# Substitutions in a minibinder against methenyltetrahydrofolate cyclohydrolase

The target is methenyltetrahydrofolate cyclohydrolase from Protostomia.

Target sequence: MSDQPHHPSENSTTQAKLIDGKKISQDFQKELKVKVDEWVNSGHRRPVLIAVLVGDDPASQKYVHNKMLAARNVGITSETIRMPKTSTEAEVLAKVHQLNEDPQVDGILVQLPVPEGIDERKVCNAVDPRKDVDGFHILNVGKLTLNMDTFVPATALGVIELIKRSNIKTFGKNVLICGRSKNVGLPMAMLLHSDARNELSGGEATVVLCHRNTPPEELEFFAKRADIIISATGVVGLIKPSMIKPGACVIDVGITRITTPEGKSKIVGDVDFEGVSKIAGHITPVPGGVGPMTVAMLMHNTFKAAMDLAKSS

Starting binder sequence: SEREFYRLMEEKLEELMKEVLRLSGLSDDEMEELLYNEGLSKADFSPAELQLFADFNKESDRIRKKYQ

Predicted starting complex, target first:
């Protein structure tokens, strides 16, 4: 099914099939709510997600609010612990340790960024690996690299779910990933290149992982060969129609607020959506592609944490 | 109690985000998407939007003292 697009010369108006991330996320959350309700009705405690928000960052406040709304939507109990911007590293670590020891808490996330003077890696590694629903603890990163069952960072997991639900095959395909972040590009590279028989099932693809220092001519060379392009850079217009193999799947993870010539605000991704849509077989929009999946996958990870913790008690 | 403080601030944040959305001129989906991928997005707020957050944060600090 992933190779359905035809050359335009035979169909005159061939357009990429839209990967509707908003709908897929809604369907996923509806399915998850059923599973959570069944879990509770079978006698288990309702799963609990705790977010620790340190300081006053506006974006962080919105991130956490959206996570709490999603938790409510799927029947997960949630709470945001709000620590002042003057909090010390020791105070944050102490709060995390308190939550680690609380048997009523299943998932813990610390909303980044934390205030200057606090070591983010130290805080992320202080979260109990069994409650690390963001997947940032070094143990869980290690498990992911070895394709062991673990918490996958939500954005990467969301992209994989979009590919799966769109019936796009990865076995034997060329994948280009633009962006090497530890939370998106790297996890996706690990998942897509891995053996499908691993505990955390792999995509069996050939993966090229590019970044801002990849020469433009090399980026174009790899993009022209790619069956799947995943761009997570925040560089508006990075992925152009001239770079696309006909019928490719193009996943846009980028999110950038721009001002139009008319003075209006607008959200765009890394991909020249209109131009690429005429060549690609599948394409995600921005908004409504990858973004909606991220919070859905965080809820998936929280439910996973609750189930795993229940087994070990 | 701290839990009561957290619940109150969540309600006030919900009200704040409605106003921020109105000032932004973005759809709900666009605003939500802008803030999903903190490591990959450039979350920009206008000066008017930032003032709303500043007012919220001052109010949060004031209320926090009441619950200590």
């Amino acid at each position: 099914m992933s190779d359905q697009p035809h050359h335009p010369s035979e169909n005159s108006t061939t357009q990429a099939k839209l990967i509707d991330g908003k709908k897929i996320s809604q369907d996923f959350q509806k399915e998850l709510k059923v599973k959570v309700d069944e879990w509770v009705n079978s006698g288990h405690r309702r799963p609990v997600l705790i977010a620790v928000l340190v300081g006053d960052d506006p974006a962080s406040q919105k991130y956490v609010h959206n996570k709490m709304l999603a938790a409510r939507n799927v029947g997960i109990t949630s709470e945001t612990i709000r620590m002042p911007k003057t909090s010390t590293e020791a105070e944050v670590l102490a709060k995390v340790h308190q939550l680690n020891e609380d048997p009523q808490v299943d998932g813990i996330l610390v909303q980044l960024p934390v205030p200057e003077g606090i070591d983010e890696r130290k805080v992320c590694n202080a979260v109990d690996p069994r409650k690390d629903v963001d997947g940032f603890h070094i143990l869980n990163v290690g498990k992911l690299t070895l394709n062991m069952d673990t918490f996958v960072p939500a954005t990467a997991l969301g992209v994989i779910e979009l590919i799966k639900r769109s019936n796009i095959k990865t076995f034997g395909k060329n994948v280009l990933i633009c962006g090497r972040s530890k939370n998106v590009g790297l996890p996706m590279a690990m998942l897509l290149h891995s053996d499908a028989r691993n505990e955390l099932s792999g995509g069996e693809a050939t993966v090229v992982l590019c970044h801002r220092n990849t020469p433009p001519e090399e980026l174009e060379f790899f993009a022209k060969r790619a069956d799947i392009i995943i761009s997570a850079t925040g560089v508006v217009g990075l992925i152009k129609p001239s770079m696309i193999k006909p019928g490719a799947c193009v996943i846009d993870v980028g999110i950038t607020r721009i001002t139009t010539p008319e003075g209006k605000s607008k959200i765009v991704g890394d991909v020249d959506f209109e131009g690429v849509s005429k060549i690609a077989g599948h394409i995600t929009p921005v908004p409504g592609g990858v973004g909606p999946m991220t919070v859905a996958m965080l809820m998936h990870n929280t439910f996973k944490a609750a189930m795993d913790l229940a087994k070990s008690s | 109690s701290e839990r009561e403080f957290y619940r109150l601030m969540e309600e006030k944040l919900e009200e704040l985000m409605k106003e921020v959305l109105r000032l932004s001129g973005l759809s709900d989906d666009e605003m939500e998407e802008l803030l999903y991928n903190e490591g990959l997005s450039k979350a920009d707020f206008s000066p008017a939007e930032l003032q709303l957050f500043a007012d919220f944060n001052k109010e949060s600090d004031r209320i926090r003292k009441k619950y200590q």

Every structure and effect reported here comes from a computational prediction rather than a measurement.

## The binder's loops and flanking helices

Our model suggests that L26M enhances recognition of the target. Leu26, in the loop after helix 1, lies against target Arg257, Ser265, Lys266 and Ile267, whereas Met26 keeps only the first two. The binder shifts, its Ser24 forms a backbone-to-backbone hydrogen bond with target Ser265, and its Glu30 reaches target Lys266. The flexible, unbranched methionine may let this region settle against the target strand. L26M is carried forward.

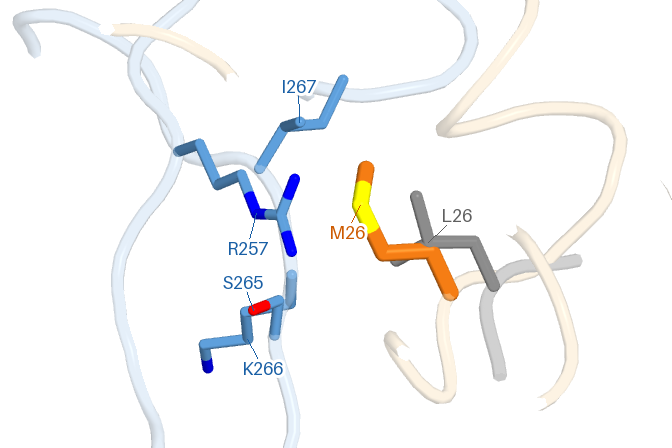
L26M, with the old side chain in gray, the new one in orange, and target Arg257, Ser265, Lys266 and Ile267 in blue. Each close-up shows one of several predicted models, with close polar atoms joined by dashes; some don't hold up in repeat predictions, and the text doesn't count them.

Predicted affinity for the target after E38D is reduced. Glu38, in the loop after helix 2, rests on target Asn183, while Asp38 meets target Tyr63 instead. Salt bridges from helix 3 to target Asp56 and Lys85 also disappear. Because the charge is conserved, the shorter reach of aspartate is the likely cause, and Glu38 stays.

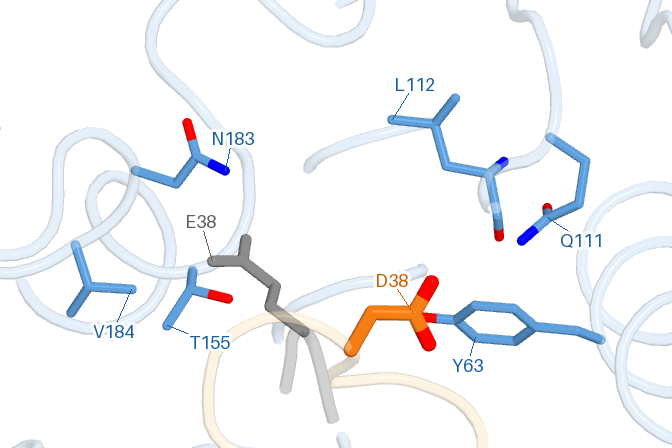
E38D, with target residues including Tyr63, Gln111 and Asn183.

If F45W is tested, it is expected to come out level with the running best. Either ring at this loop position only grazes target Ala59 and Arg257, so the larger indole apparently finds little extra surface to bury. Phe45 is retained.

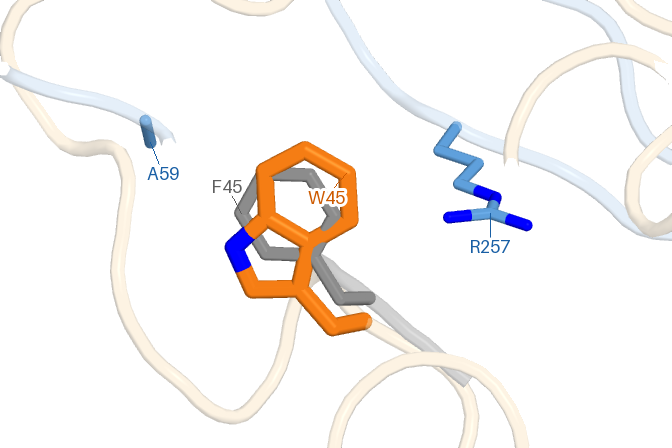
F45W, with target Ala59 and Arg257.

After N37D, the binder is predicted to hold the target more loosely than the running best does. Loop residue Asn37 lies against target Ile255 and hydrogen-bonds to its backbone. Asp37 keeps the contact but loses the bond, plausibly because a carboxylate lacks the amide's hydrogen-bond donor. The substitution is dropped.

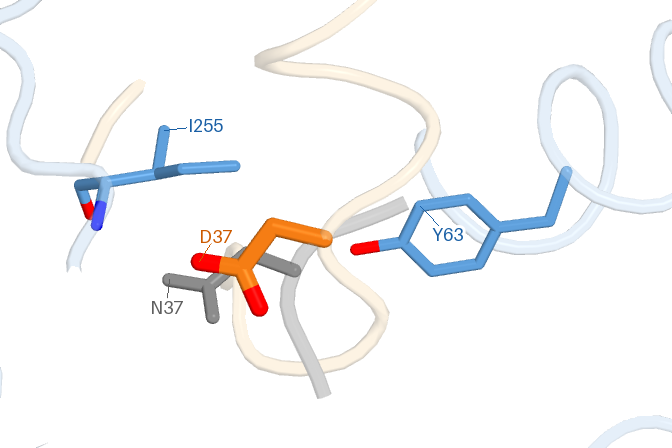
N37D, with target Tyr63 and Ile255.

The binder carrying D61S matches the running best in modelled binding. Asp61, on helix 3, forms a salt bridge with target Lys85 but also sits near the like-charged target Asp56. Ser61 makes no lasting contact, and binder Arg64 loses its salt bridge to that aspartate. Lost attraction and relieved repulsion may cancel. Asp61 remains.

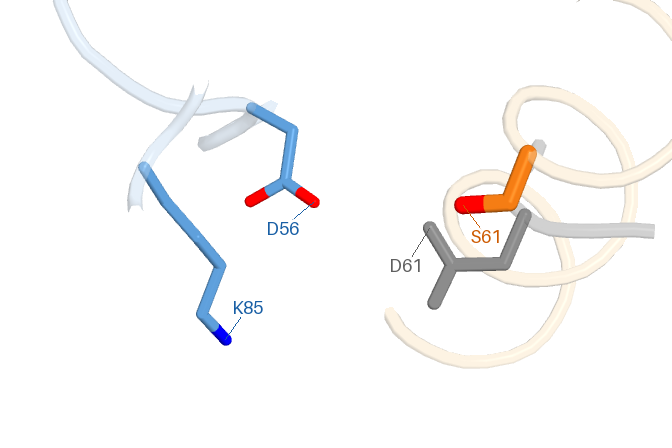
D61S, with target Asp56 and Lys85.

Our model suggests that N37G greatly hinders recognition of the target. Glycine loses the hydrogen bond to target Ile255 and only brushes that residue and target Tyr63. Helix 1 also trades contacts at target Pro58 and Ser265 for others around target Arg82. The penalty may exceed that of N37D because glycine gives up packing as well as the bond, and loosens the loop. Asn37 is kept.

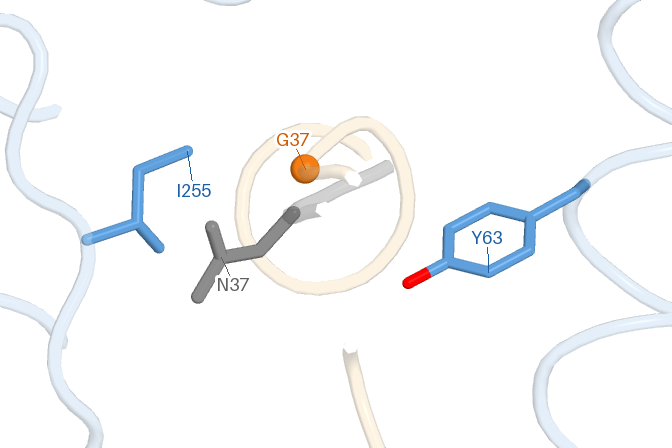
N37G, with target Tyr63 and Ile255.

Predicted affinity after E32L+E33R+F53N is sharply reduced, and the variant is discarded. In the running best, Glu32 on helix 2 scarcely meets target Asn66, but its neighbor Glu33 nestles against target Pro287, Gly291 and Pro292 and hydrogen-bonds to the backbone of Gly288. Phe53, on helix 3, covers target Pro58. The variant cannot be placed reliably, so its contacts are unknown. Charge reversal at position 33 and loss of the ring at 53 are plausible causes, but neither is isolated.

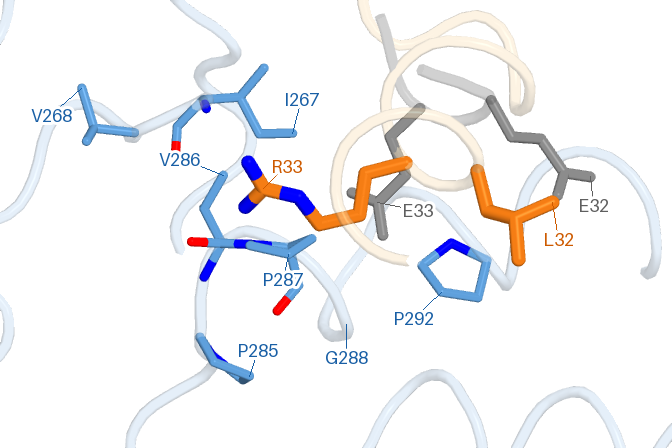
E33R and E32L, with the variant laid onto the earlier design's pose, near target Ile267, Pro287, Gly288 and Pro292.

If E38N is tested, it is expected to fall far behind the running best. Asn38 leaves target Asn183 to lie against target Ile255 and hydrogen-bond to its backbone. The binder moves, and helix 1 loses its contacts with target Pro58 and Ser265. Like aspartate, asparagine shortens this side chain, and losing the charge as well may explain the larger penalty. Glu38 again stays.

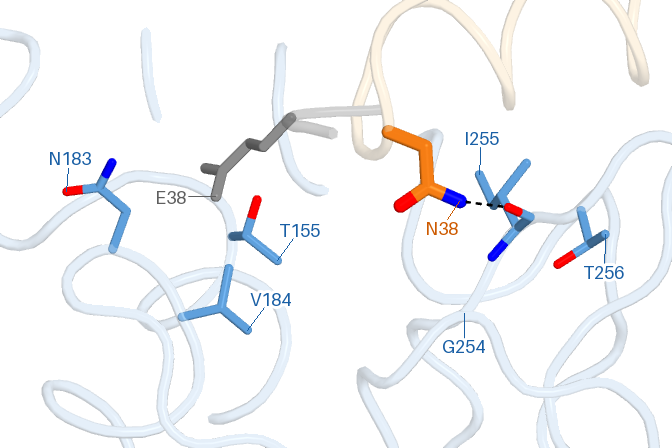
E38N, with target residues including Asn183, Val184 and Ile255.

## Helices 1 and 2 and the adjoining loop

After E10D, the binder is predicted to hold the target about as tightly as the running best does. Both acids form a salt bridge from helix 1 to target Arg82, whose long side chain can probably accommodate the difference in reach. The running best is unchanged.

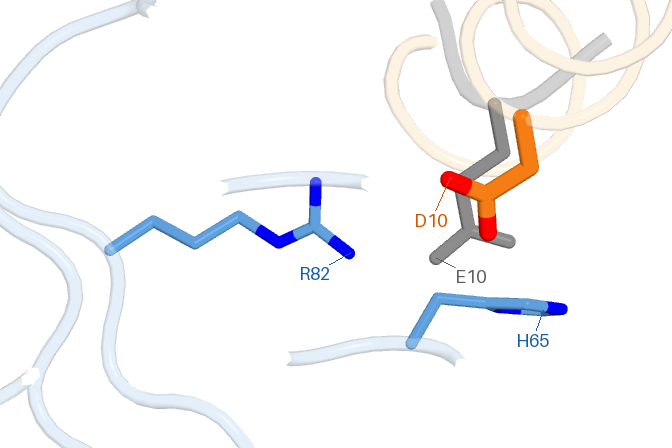
E10D, with target His65 and Arg82.

The binder carrying L35M underperforms the running best in modelled binding. Leu35, on helix 2, sits against target Ala59 and Lys62. Met35 keeps both and adds packing and a backbone hydrogen bond with target Tyr63, while binder Arg64 loses its salt bridge to target Asp56. The contacts do not clearly explain the result. Leu35 is retained.

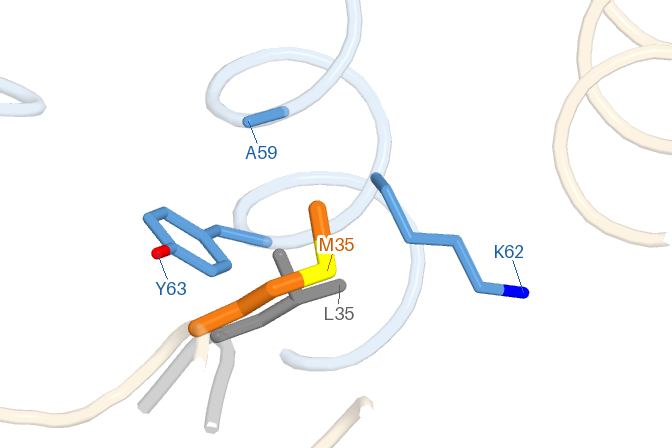
L35M, with target Ala59, Lys62 and Tyr63.

Our model suggests that Y36M enhances recognition of the target. Tyr36, on helix 2, contacts target Tyr63 and Val295, with a backbone hydrogen bond to the former. Met36 lies against target Gly291, Pro292 and Val295, and its backbone bonds to target Thr294. A slender, flexible side chain may fit this helical surface better than a rigid ring. The binder also repositions, with helix 1 gaining salt bridges to target Glu79 and Lys95 while leaving Pro58 and Gln61. Y36M joins L26M in the running best.

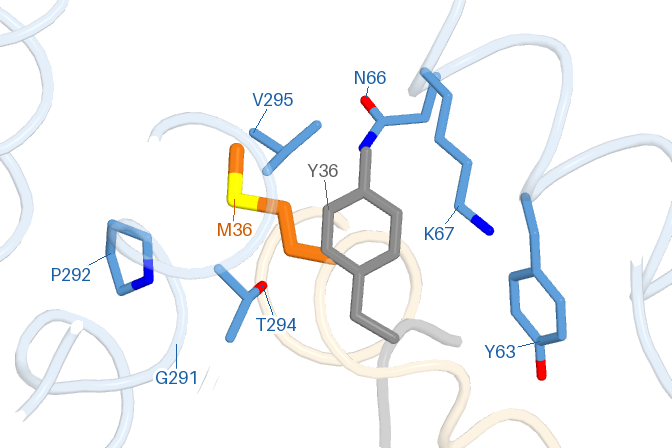
Y36M, with target residues including Tyr63, Gly291, Pro292, Thr294 and Val295.

Computed affinity after E38Y is reduced. In the current pose, binder Glu38 contacts target Tyr63, forms a salt bridge with Lys67 and hydrogen-bonds to Gln111. Tyr38 finds no stable partner, and the binder shifts. A bulky, neutral ring seems unable to replace an acid in this polar site, so glutamate is kept.

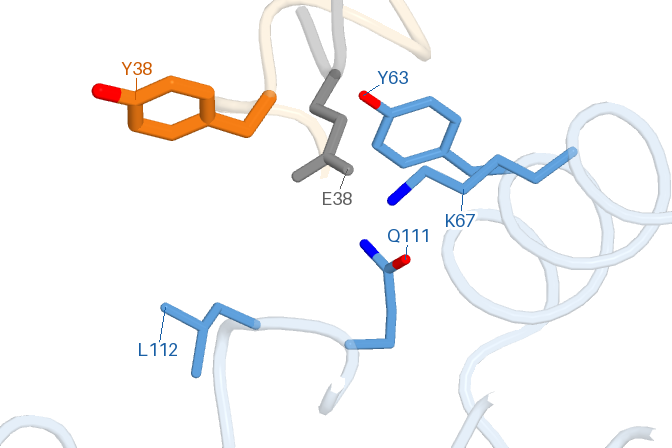
E38Y, with target Tyr63, Lys67, Gln111 and Leu112.

## Positions across the binding face

If E10D+V20L+G39P is tested, it is expected to come out behind the running best. Glu10 and Val20 on helix 1 and Gly39 in the second loop make only glancing contacts. Asp10 remains marginal, near target His65 and Arg82, while Leu20 and Pro39 lose their predecessors' faint contacts with target Lys62 and Tyr63, respectively. The binder moves and loses its salt bridges to target Glu79 and Lys95. Proline may constrain the loop unfavorably, but the effects cannot be separated, and the set is dropped.

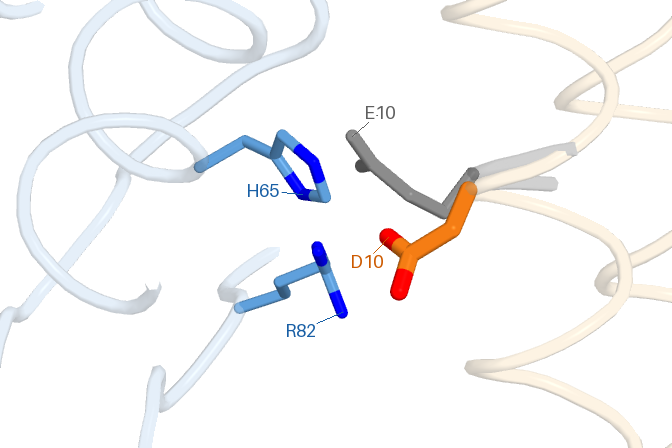
E10D, with the old binder laid onto the new pose, near target His65 and Arg82.

After E30D+E33D+F45L, the binder is predicted to hold the target more loosely than the running best does. On helix 2, Asp30 loses contact with target Lys266 and the hydrogen bond to the backbone of target Ile267. Asp33 still bonds to target Gly288 but no longer reaches target Ile255. In the loop, Phe45 now lies against target Pro58, Ala59 and Lys62, and Leu45 gives up the alanine. The shared loss of reach may be responsible, though no single substitution can be blamed. None is kept.

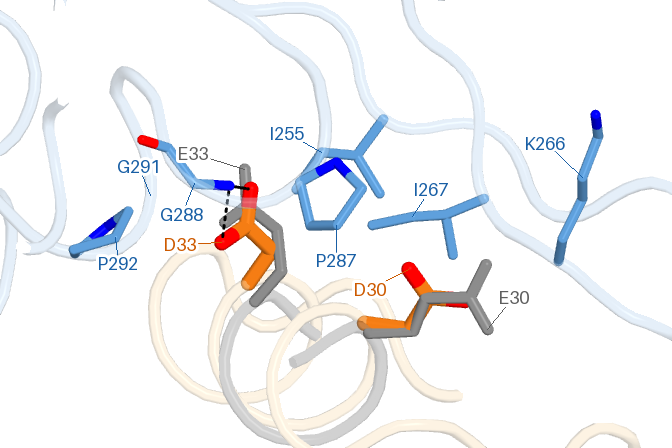
E33D and E30D, with target residues including Ile255, Lys266, Ile267, Pro287 and Gly288.

The binder carrying E10D+E32D+N57K outperforms the running best in modelled binding. Where both glutamates made only slight contact, Asp10 forms a salt bridge with target Arg82 and Asp32 hydrogen-bonds to target Asn66. On helix 3, Lys57 loses the hydrogen bonds Asn57 made to target Gln61 and the backbone of Asp56, but stays against that aspartate, where a positive charge may be favorable. Helix 1 returns to target Pro58 and Gln61, giving up its salt bridges to Glu79 and Lys95. E10D alone is neutral in an earlier background and the other two are not isolated, so the gain belongs to the set. All three are carried forward.

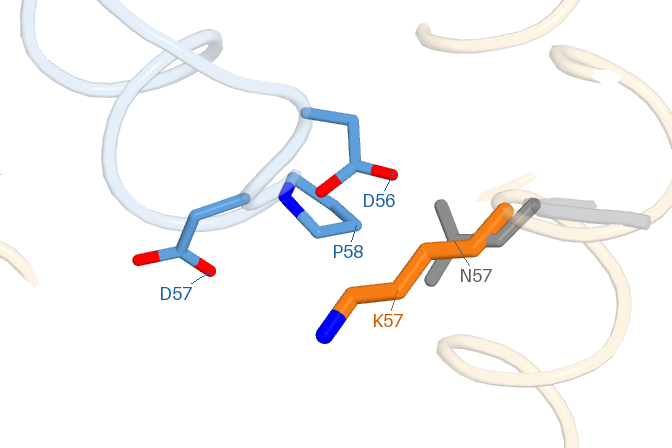
N57K, with the old binder laid onto the new pose, near target Asp56, Asp57 and Pro58.

## The whole interface

The best design overall carries E10D+L26M+E32D+Y36M+N57K. It is predicted to bind far better than the starting binder, with a confidently modelled interface.

Final binder sequence: SEREFYRLMDEKLEELMKEVLRLSGMSDDEMDELLMNEGLSKADFSPAELQLFADFKKESDRIRKKYQ

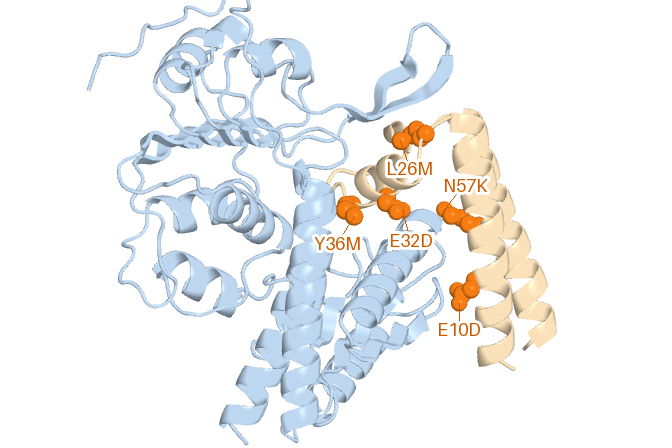
The final complex, with the target in pale blue, the binder in pale orange, and side chains that differ from the start as orange spheres.

The predictions favor an interface centered on binder helix 2 and the loop after it. The clearest preferences are for Asn37, whose amide bonds to the backbone of target Ile255, and Glu38, a long acid whose polar partners vary with the pose. Leucine is preferred to methionine at binder position 35. Methionine is favored at 36, near target Tyr63 and Gly291, and at 26, against target Arg257 and Ser265.

Evidence from combined substitutions is less direct. It supports glutamates at binder positions 30 and 33 to reach the target backbone at Ile267 and Gly288, Phe53 over target Pro58, and Asp10, Asp32 and Lys57 as a group. Binder Leu13, Leu16 and Phe56 complete the nonpolar cover of that proline, although none is varied. Tryptophan at 45 and serine at 61 are tolerated without benefit.

The predictions disfavor removing the amide at 37, especially for glycine, and replacing Glu38 with a shorter or aromatic side chain. They also disfavor the combinations that reverse or shorten Glu33 or place proline at 39.